# A nanobody against an EfeO-type cupredoxin-like protein

The target is an EfeO-type cupredoxin-like domain-containing protein from Gammaproteobacteria, and the binder is a 116-residue nanobody.

Target sequence: MGLIAGLSLGLSFPLHADNLPGFSLTAKDGRFLPEQIDIPAGQKVRLVVKNEGPGPEEFESSALNREKVILPGKSAEIFIGPLKPGTYDFYGEFHPQTARGRIVAR

Starting nanobody: EVKLVESGGGLVQPGGSLRLSCAASGSISSFILMGWYRQTPGKQRDLVADISSGGVTKYGDSVKGRFTISRDNTKNTVYLQMNSLKPEDTAVYYCYGVSWDMKLYWGQGTQVTVSS

In silico complex, binder last:
């Protein structure tokens, strides 16, 4: 008695894809808001930086080894990690005294 | 290496005029945006004006109507005509450019002093 092989194509269930956790940062009034972002350590994350200011801004972090120019009215995605637990400072190259913040990985 | 070099700064009386220029030198890349920020001692840098490769301008509120920005794309040069200068315009003026590959360049700055 022969086996009948069923040719059912696998259904494309929506997987619980390991979607990257997403975080938001806004450049406005010469500042980054919020000034602190908490992220999970050991996991890659997506940071979306939106520039609401009248001129360009650059997200700058030597601790994260990231730099990204964001034109006025635009957004940029910055992928971070996996990071060890710790604090990772960043600043805005166009407003280095006021546009400052930190990412805390825990 | 690309360098931005400012010129045209100096000392001027209130109500006077100055014209700044900023030219790119070295291996030339096109800029999608060129402009000026200024640094007053003890304050953050503020946008003065910038201009896109397509000629779209933006001005800081404190200079609108008094300053005019223009550019010559064939020379990678930006100009700032500063009229009706006030003591509050005293600052170091920094040229900047954003290239098409989204890299940022700064000039070394030129001092403008408006002294009554």
């Amino acid at each position: 008695m022969g086996l009948i092989a069923g040719l059912s194509l696998g259904l494309s269930f929506p997987l619980h894809a390991d979607n990257l956790p997403g975080f938001s940062l806004t450049a406005k009034d010469g500042r980054f808001l919020p000034e602190q972002i908490d992220i999970p350590a050991g996991q890659k994350v997506r940071l979306v930086v939106k520039n609401e200011g009248p001129g360009p801004e650059e997200f700058e972090s030597s601790a994260l080894n990231r730099e990204k120019v964001i034109l006025p009215g635009k957004s940029a995605e910055i992928f971070i990690g996996p990071l060890k637990p710790g604090t990772y400072d960043f600043y805005g190259e166009f407003h280095p005294q006021t546009a400052r913040g930190r990412i805390v990985a825990r | 290496e690309v360098k931005l070099v400012e010129s045209g700064g100096g000392l001027v009386q209130p109500g006077g005029s100055l014209r700044l220029s900023c030219a790119a030198s070295g291996s030339i890349s096109s800029f999608i945006l060129m402009g000026w920020y200024r640094q007053t001692p003890g304050k953050q840098r503020d946008l003065v004006a910038d201009i896109s490769s397509g000629g779209v301008t933006k001005y800081g509120d404190s200079v609108k109507g008094r300053f005019t920005i223009s550019r010559d794309n064939t020379k990678n040069t930006v100009y700032l005509q500063m009229n009706s200068l006030k003591p509050e315009d005293t600052a170091v003026y920094y040229c900047y450019g954003v290239s098409w590959d989204m890299k940022l360049y700064w000039g070394q700055g030129t001092q403008v002093t408006v002294s009554s």

The site on the target comprises loop residues Pro54 to Pro56, Leu71, Pro72 and Glu93 to Thr98, with Glu58 and Val69 on strands. Numbering runs sequentially along each chain and follows no antibody scheme. Every structure and binding outcome here is computed, not measured.

Each variant is made from the current lead, the best design so far, and compared with it. Its mutations carry forward only if it takes the lead.

## The CDRs facing the target's Leu71 and prolines

Q: The binder's Ile32, in CDR1, grazes target Leu71, while Met102, in CDR3, rests on target Val69 and Leu71. Does Ile32Val/Met102Arg weaken the interaction?

A: Yes, the predicted interaction weakens, and no reliable pose emerges. A charged arginine may suit those hydrophobic residues poorly, though the shorter valine could also contribute.

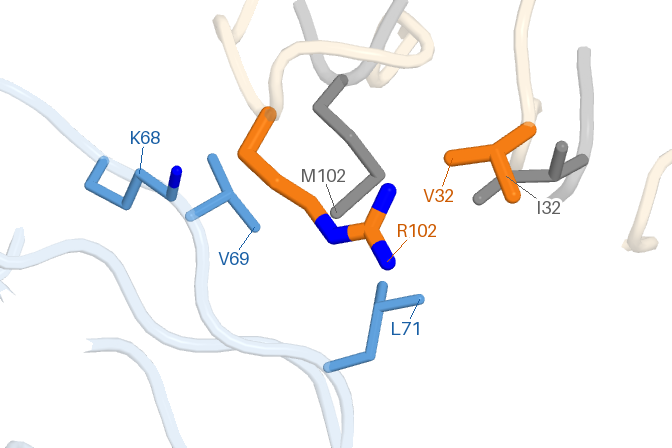
Ile32Val/Met102Arg, with old side chains gray, new ones orange, and target Lys68, Val69 and Leu71 blue. Dashes in these pictures mark polar contacts in a single prediction; some don't hold up in repeat predictions, and the text doesn't count them.

Q: Asp50, in the binder's CDR2, only brushes target Pro56. Which direction does binding move with Asp50Trp?

A: Sharply upward in the prediction, making this the current lead. Trp50 hydrogen-bonds to the backbone of target Pro54 and lies against target Pro72, although binder Leu33 loses touch with target Pro56. The indole probably suits this spot because it offers both a broad face for a proline ring and an NH for the backbone.

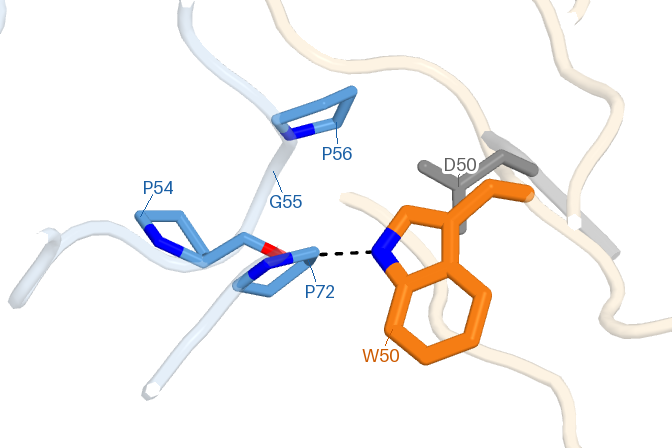
Asp50Trp beside target Pro54, Gly55, Pro56 and Pro72.

Q: Binder Ile32 now sits against target Leu71, and Val98, in CDR3, against target Val69 and Leu71. May I ask whether Ile32Leu/Val98Ile is bad news for binding?

A: No, the prediction is good news, and both mutations are kept. Leu32 stays on target Leu71, Ile98 additionally reaches target Pro56, and the binder's framework Trp106 gains a hydrogen bond to target Glu93. Isoleucine's extra carbon may fill the hydrophobic patch better, but either mutation could be responsible.

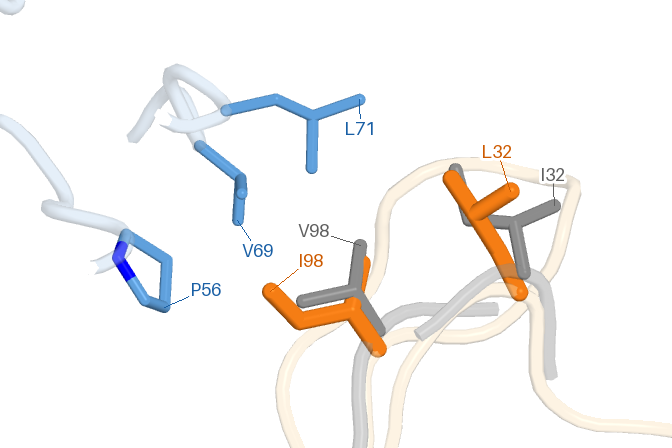
Ile32Leu/Val98Ile with target Pro56, Val69 and Leu71.

## CDR3 and the edges of the interface

Q: In CDR3, Met102 covers target Val69 and Leu71, and Leu104 meets target Glu58 and Phe94. Would the Met102Tyr/Leu104Tyr variant bind more weakly than the current lead, or more strongly?

A: Much more weakly, by prediction. Tyr102 keeps the same partners, while Tyr104 hydrogen-bonds to target Glu58 and touches target Glu93 but leaves Phe94. The new bond may not repay the lost hydrophobic packing, or the rings may be too bulky.

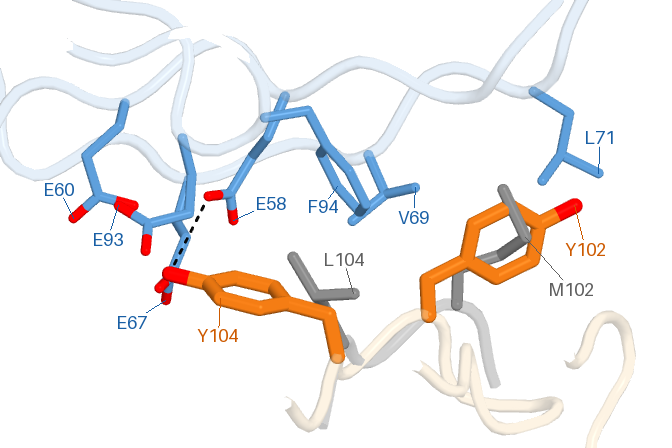
Met102Tyr/Leu104Tyr among target Glu58, Val69, Leu71, Glu93 and Phe94.

Q: Neither Val56 in CDR2 nor Asp101 in CDR3 makes lasting contact with the target. True or false: with Val56Ser/Asp101Ser, the nanobody no longer binds as well?

A: False; it is predicted to bind about as well, and the current lead stays. The serines make no steady contact either, which probably explains the tolerance.

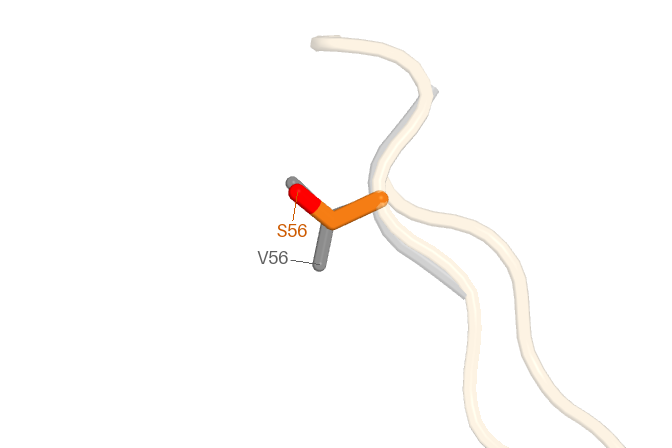
Val56Ser, with no target residue near enough to draw.

Q: Binder Leu32 leans on target Leu71, and binder Leu104 on target Glu58 and Phe94. Does Leu32Lys/Leu104Gln weaken the interaction?

A: Yes, the computed interaction is far weaker, with no dependable pose. Both mutations put polar groups where leucines met hydrophobic surface, and burying them is probably costly.

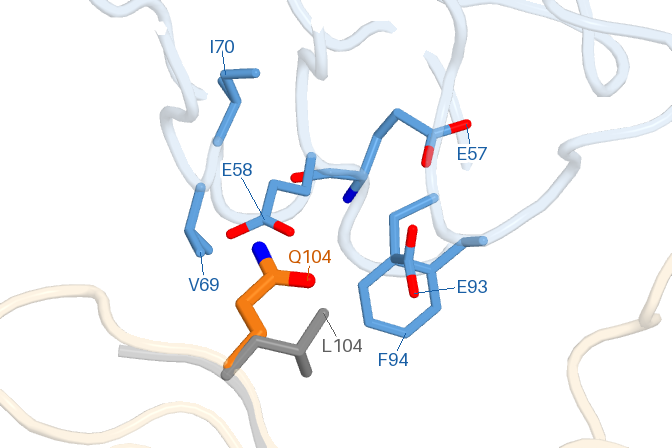
Leu104Gln, overlaid on the earlier design's pose, near target Glu58, Val69, Glu93 and Phe94.

## CDR2 and the base of CDR3

Q: The binder's Lys58, in CDR2, lies on target Pro54, and its Tyr96, in CDR3, spans target Pro56 and Phe94. Which direction does binding move with Lys58Arg/Tyr96Asn?

A: Downward, as modelled. Arg58 keeps target Pro54, but Asn96 touches only target Phe94, while binder Leu33 and Tyr37 pick up target Pro56. A small polar amide may be a poor substitute for the ring, though this variant alone cannot separate the mutations.

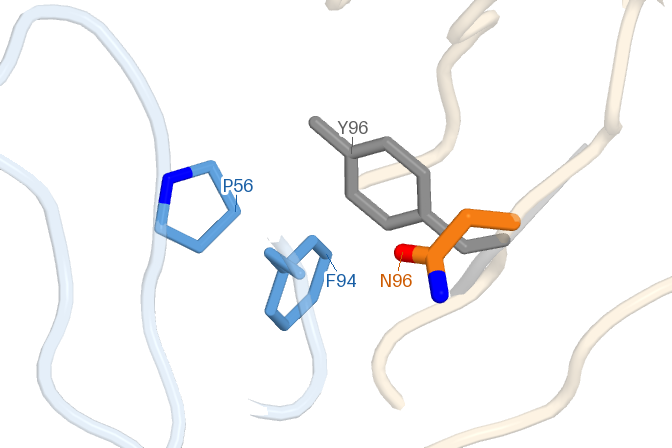
Tyr96Asn beside target Pro56 and Phe94.

Q: Binder Trp50 engages the target's Pro54 backbone and Pro72, whereas Trp100, in CDR3, has no regular partner. Is Trp50Asp/Trp100Phe bad news for binding?

A: Yes, predicted binding falls. Asp50 merely skims target Pro56, and Phe100 finds no steady partner. Binder Leu32 and Ile98 also lose target Leu71, and binder Trp106 its packing against target Glu93. Given the earlier gain from Asp50Trp alone, its reversal is the likelier cause.

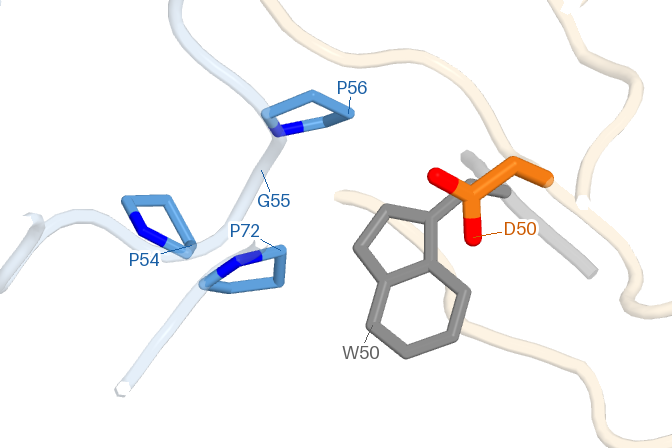
Trp50Asp with target Pro54, Gly55, Pro56 and Pro72.

## CDR1 and CDR3 around the target's Leu71 and Phe94

Q: Return to binder Leu32, on target Leu71, and binder Leu104, on target Glu58 and Phe94. Would Leu32Arg/Leu104Glu make binding weaker or stronger?

A: Far weaker, the prediction says, and the nanobody cannot be placed with confidence. Glu104 might be repelled by target Glu58 and Glu93, while Arg32 would bring charge to a hydrophobic contact.

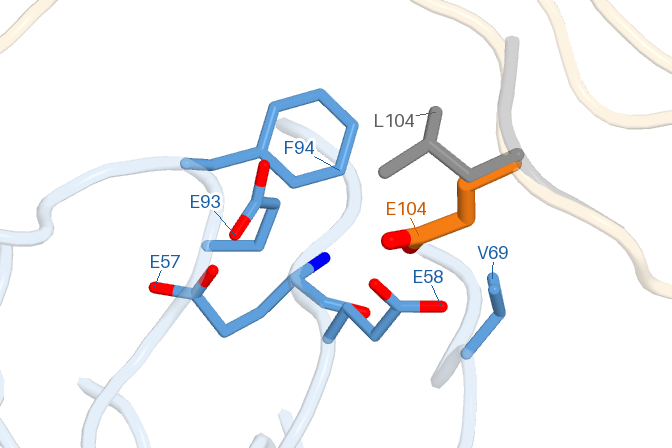
Leu104Glu, overlaid on the earlier design's pose, near target Glu57, Glu58, Glu93 and Phe94.

Q: Take the same leucines, with the same partners. True or false: with Leu32Tyr/Leu104Tyr, the nanobody no longer binds as well as the current lead?

A: True; expected binding is much poorer, again without a trustworthy pose. Tyrosine is uncharged, so size and shape may matter too. Both variants containing Tyr104 fare badly, although neither tests it alone.

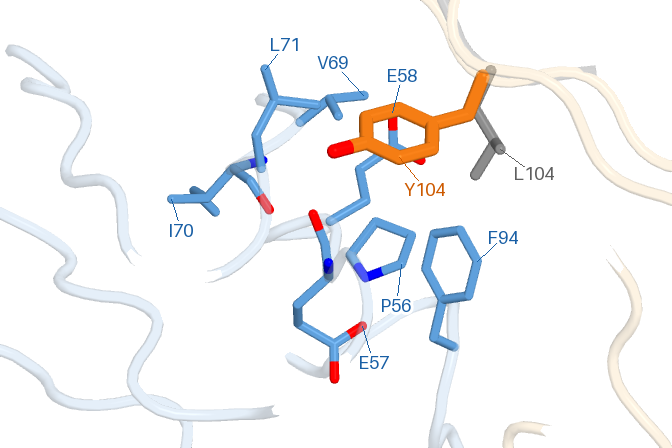
Leu104Tyr, overlaid on the earlier design's pose, near target Pro56, Glu58, Val69, Leu71 and Phe94.

Q: Binder Leu32 touches target Leu71, and binder Tyr96 touches target Pro56 and Phe94. Does Leu32Trp/Tyr96Ile weaken the interaction?

A: Yes, the modelled interaction weakens greatly. Trp32 retains target Leu71, Ile96 retains only target Phe94, and binder Trp106 stops packing against target Glu93. Meanwhile, binder Gln44 gains target His95 and Gln97, including a hydrogen bond to the latter's backbone. These mixed changes do not explain so large a drop.

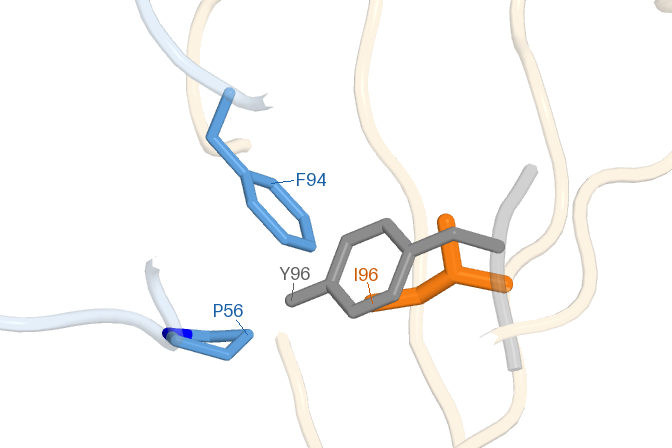
Tyr96Ile beside target Pro56 and Phe94.

Q: Binder Ile98 nestles against target Pro56, Val69 and Leu71. Which direction does binding move with Ile98Leu?

A: Downward in the prediction. Leu98 reaches only target Val69; binder Leu104 also loses its packing against target Glu58, and binder Trp106 against target Glu93. Leucine and isoleucine are isomers, so the position of the branch seems to determine the fit.

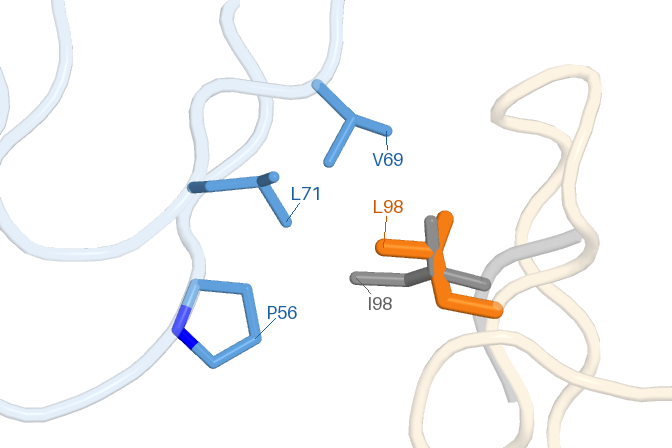
Ile98Leu with target Pro56, Val69 and Leu71.

## Across the target's Pro54 loop and Phe94

Q: Binder Lys58 rests on target Pro54. Might I ask whether Lys58Arg, by itself, is bad news?

A: It is predicted to be neither good nor bad, so the current lead keeps lysine. Arg58 makes the same contact, plausibly through a similar hydrocarbon stem. This points to Tyr96Asn as the cause of the earlier paired loss.

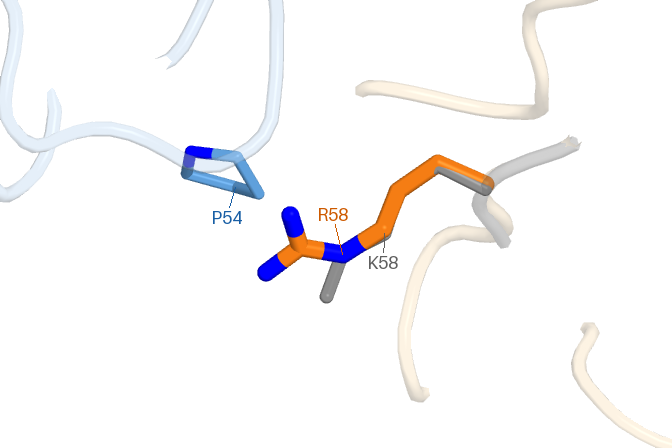
Lys58Arg beside target Pro54.

Q: With binder Lys58 on target Pro54, and binder Tyr96 across target Pro56 and Phe94, would Lys58Phe/Tyr96Met make binding weaker or stronger?

A: Stronger, by prediction, and this becomes the current lead. Phe58 sits on target Pro54, Met96 on target Phe94, and binder Leu33 regains target Pro56. Binder Gln44 adds target His95 and a hydrogen bond to the target's Gln97 backbone, while binder Trp106 loses packing against target Glu93.

An aromatic ring often pairs well with proline, and flexible methionine may settle where asparagine or branched isoleucine cannot. Neither mutation is tested alone, so the credit stays with the pair.

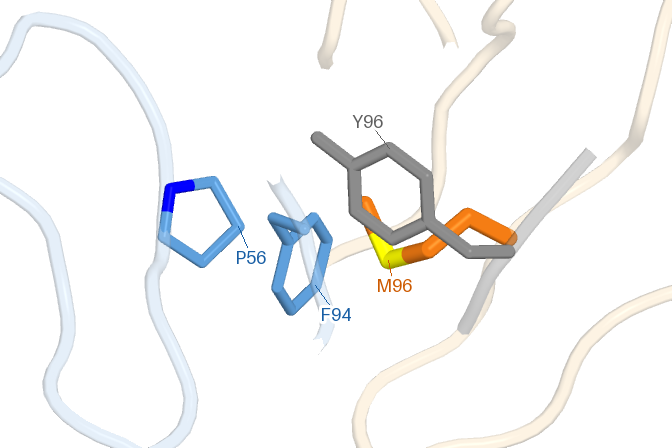
Tyr96Met beside target Pro56 and Phe94.

Q: Binder Ile98 covers target Pro56, Val69 and Leu71, and binder Leu104 now meets target Glu58, Glu93 and Phe94. True or false: with Ile98Asp/Leu104Ser, the nanobody no longer binds as well?

A: True; computed binding is far worse, and no convincing pose appears. A carboxylate and a small hydroxyl probably cannot replace the hydrophobic surface that CDR3 presents here.

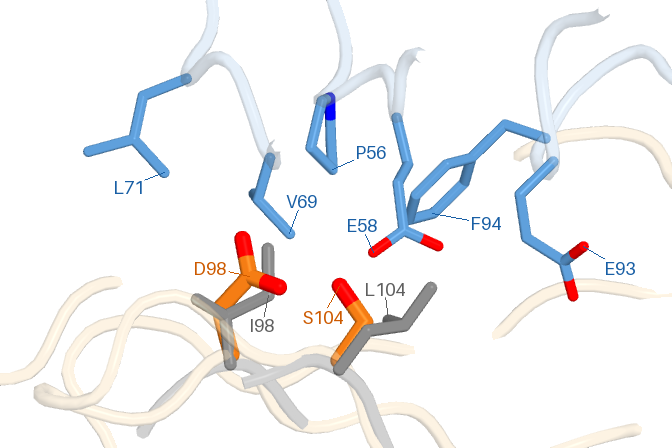
Ile98Asp/Leu104Ser, overlaid on the earlier design's pose, with target Pro56, Glu58, Val69, Leu71, Glu93 and Phe94.

Q: Binder Trp50 still hydrogen-bonds to the target's Pro54 backbone and lies against target Pro72. Does Trp50Asp alone weaken the interaction?

A: Yes, the predicted loss is large. Asp50 gives up both partners and scarcely reaches target Pro56. Evidently the later improvements do not make up for the missing indole.

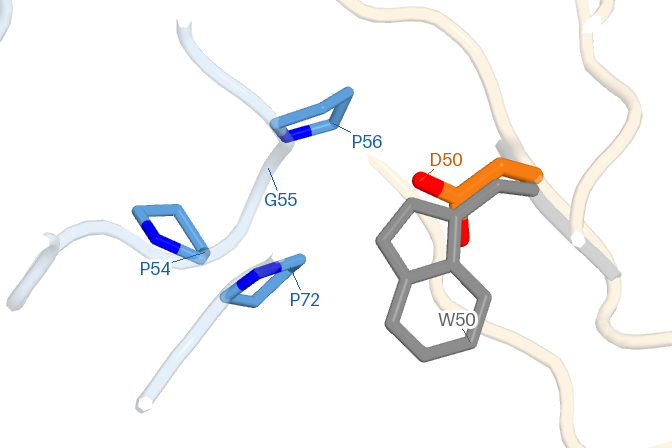
Trp50Asp near target Pro54, Gly55, Pro56 and Pro72.

## The whole interface

The best design overall carries Ile32Leu/Asp50Trp/Lys58Phe/Tyr96Met/Val98Ile. It is predicted to bind far better than the starting nanobody, with a confidently modelled interface.

Final sequence: EVKLVESGGGLVQPGGSLRLSCAASGSISSFLLMGWYRQTPGKQRDLVAWISSGGVTFYGDSVKGRFTISRDNTKNTVYLQMNSLKPEDTAVYYCMGISWDMKLYWGQGTQVTVSS

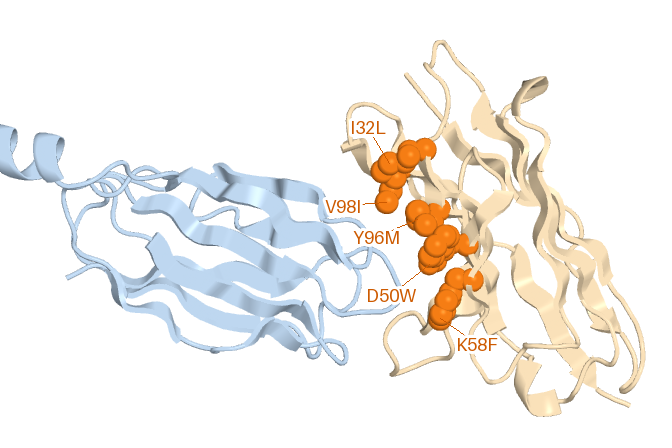
The final complex, with the target pale blue, the binder pale orange, and side chains that differ from the start as orange spheres.

The predictions favor a closely fitted hydrophobic surface supported by hydrogen bonds. The clearest preferences, each isolated by a single mutation, are tryptophan at binder position 50, for the target's Pro54 backbone and Pro72, and isoleucine over leucine at binder position 98, for target Pro56, Val69 and Leu71.

Paired mutations suggest, less firmly, phenylalanine at binder position 58 against target Pro54, methionine at 96 and leucine at 104 around target Phe94, and methionine at 102 over target Val69 and Leu71. Leucine is retained at binder position 32, though it is not among the final contacts. In the framework, Tyr37 and Trp106 flank target Phe94, with hydrogen bonds from Trp106 to target Glu93 and from binder Gln44 to target Gln97 and Thr98.

The predictions disfavor aspartate at binder position 50 and probably asparagine at 96. They also disfavor the tested combinations that put charged, polar or bulky aromatic side chains at binder positions 32, 98, 102 or 104, even when a new hydrogen bond forms.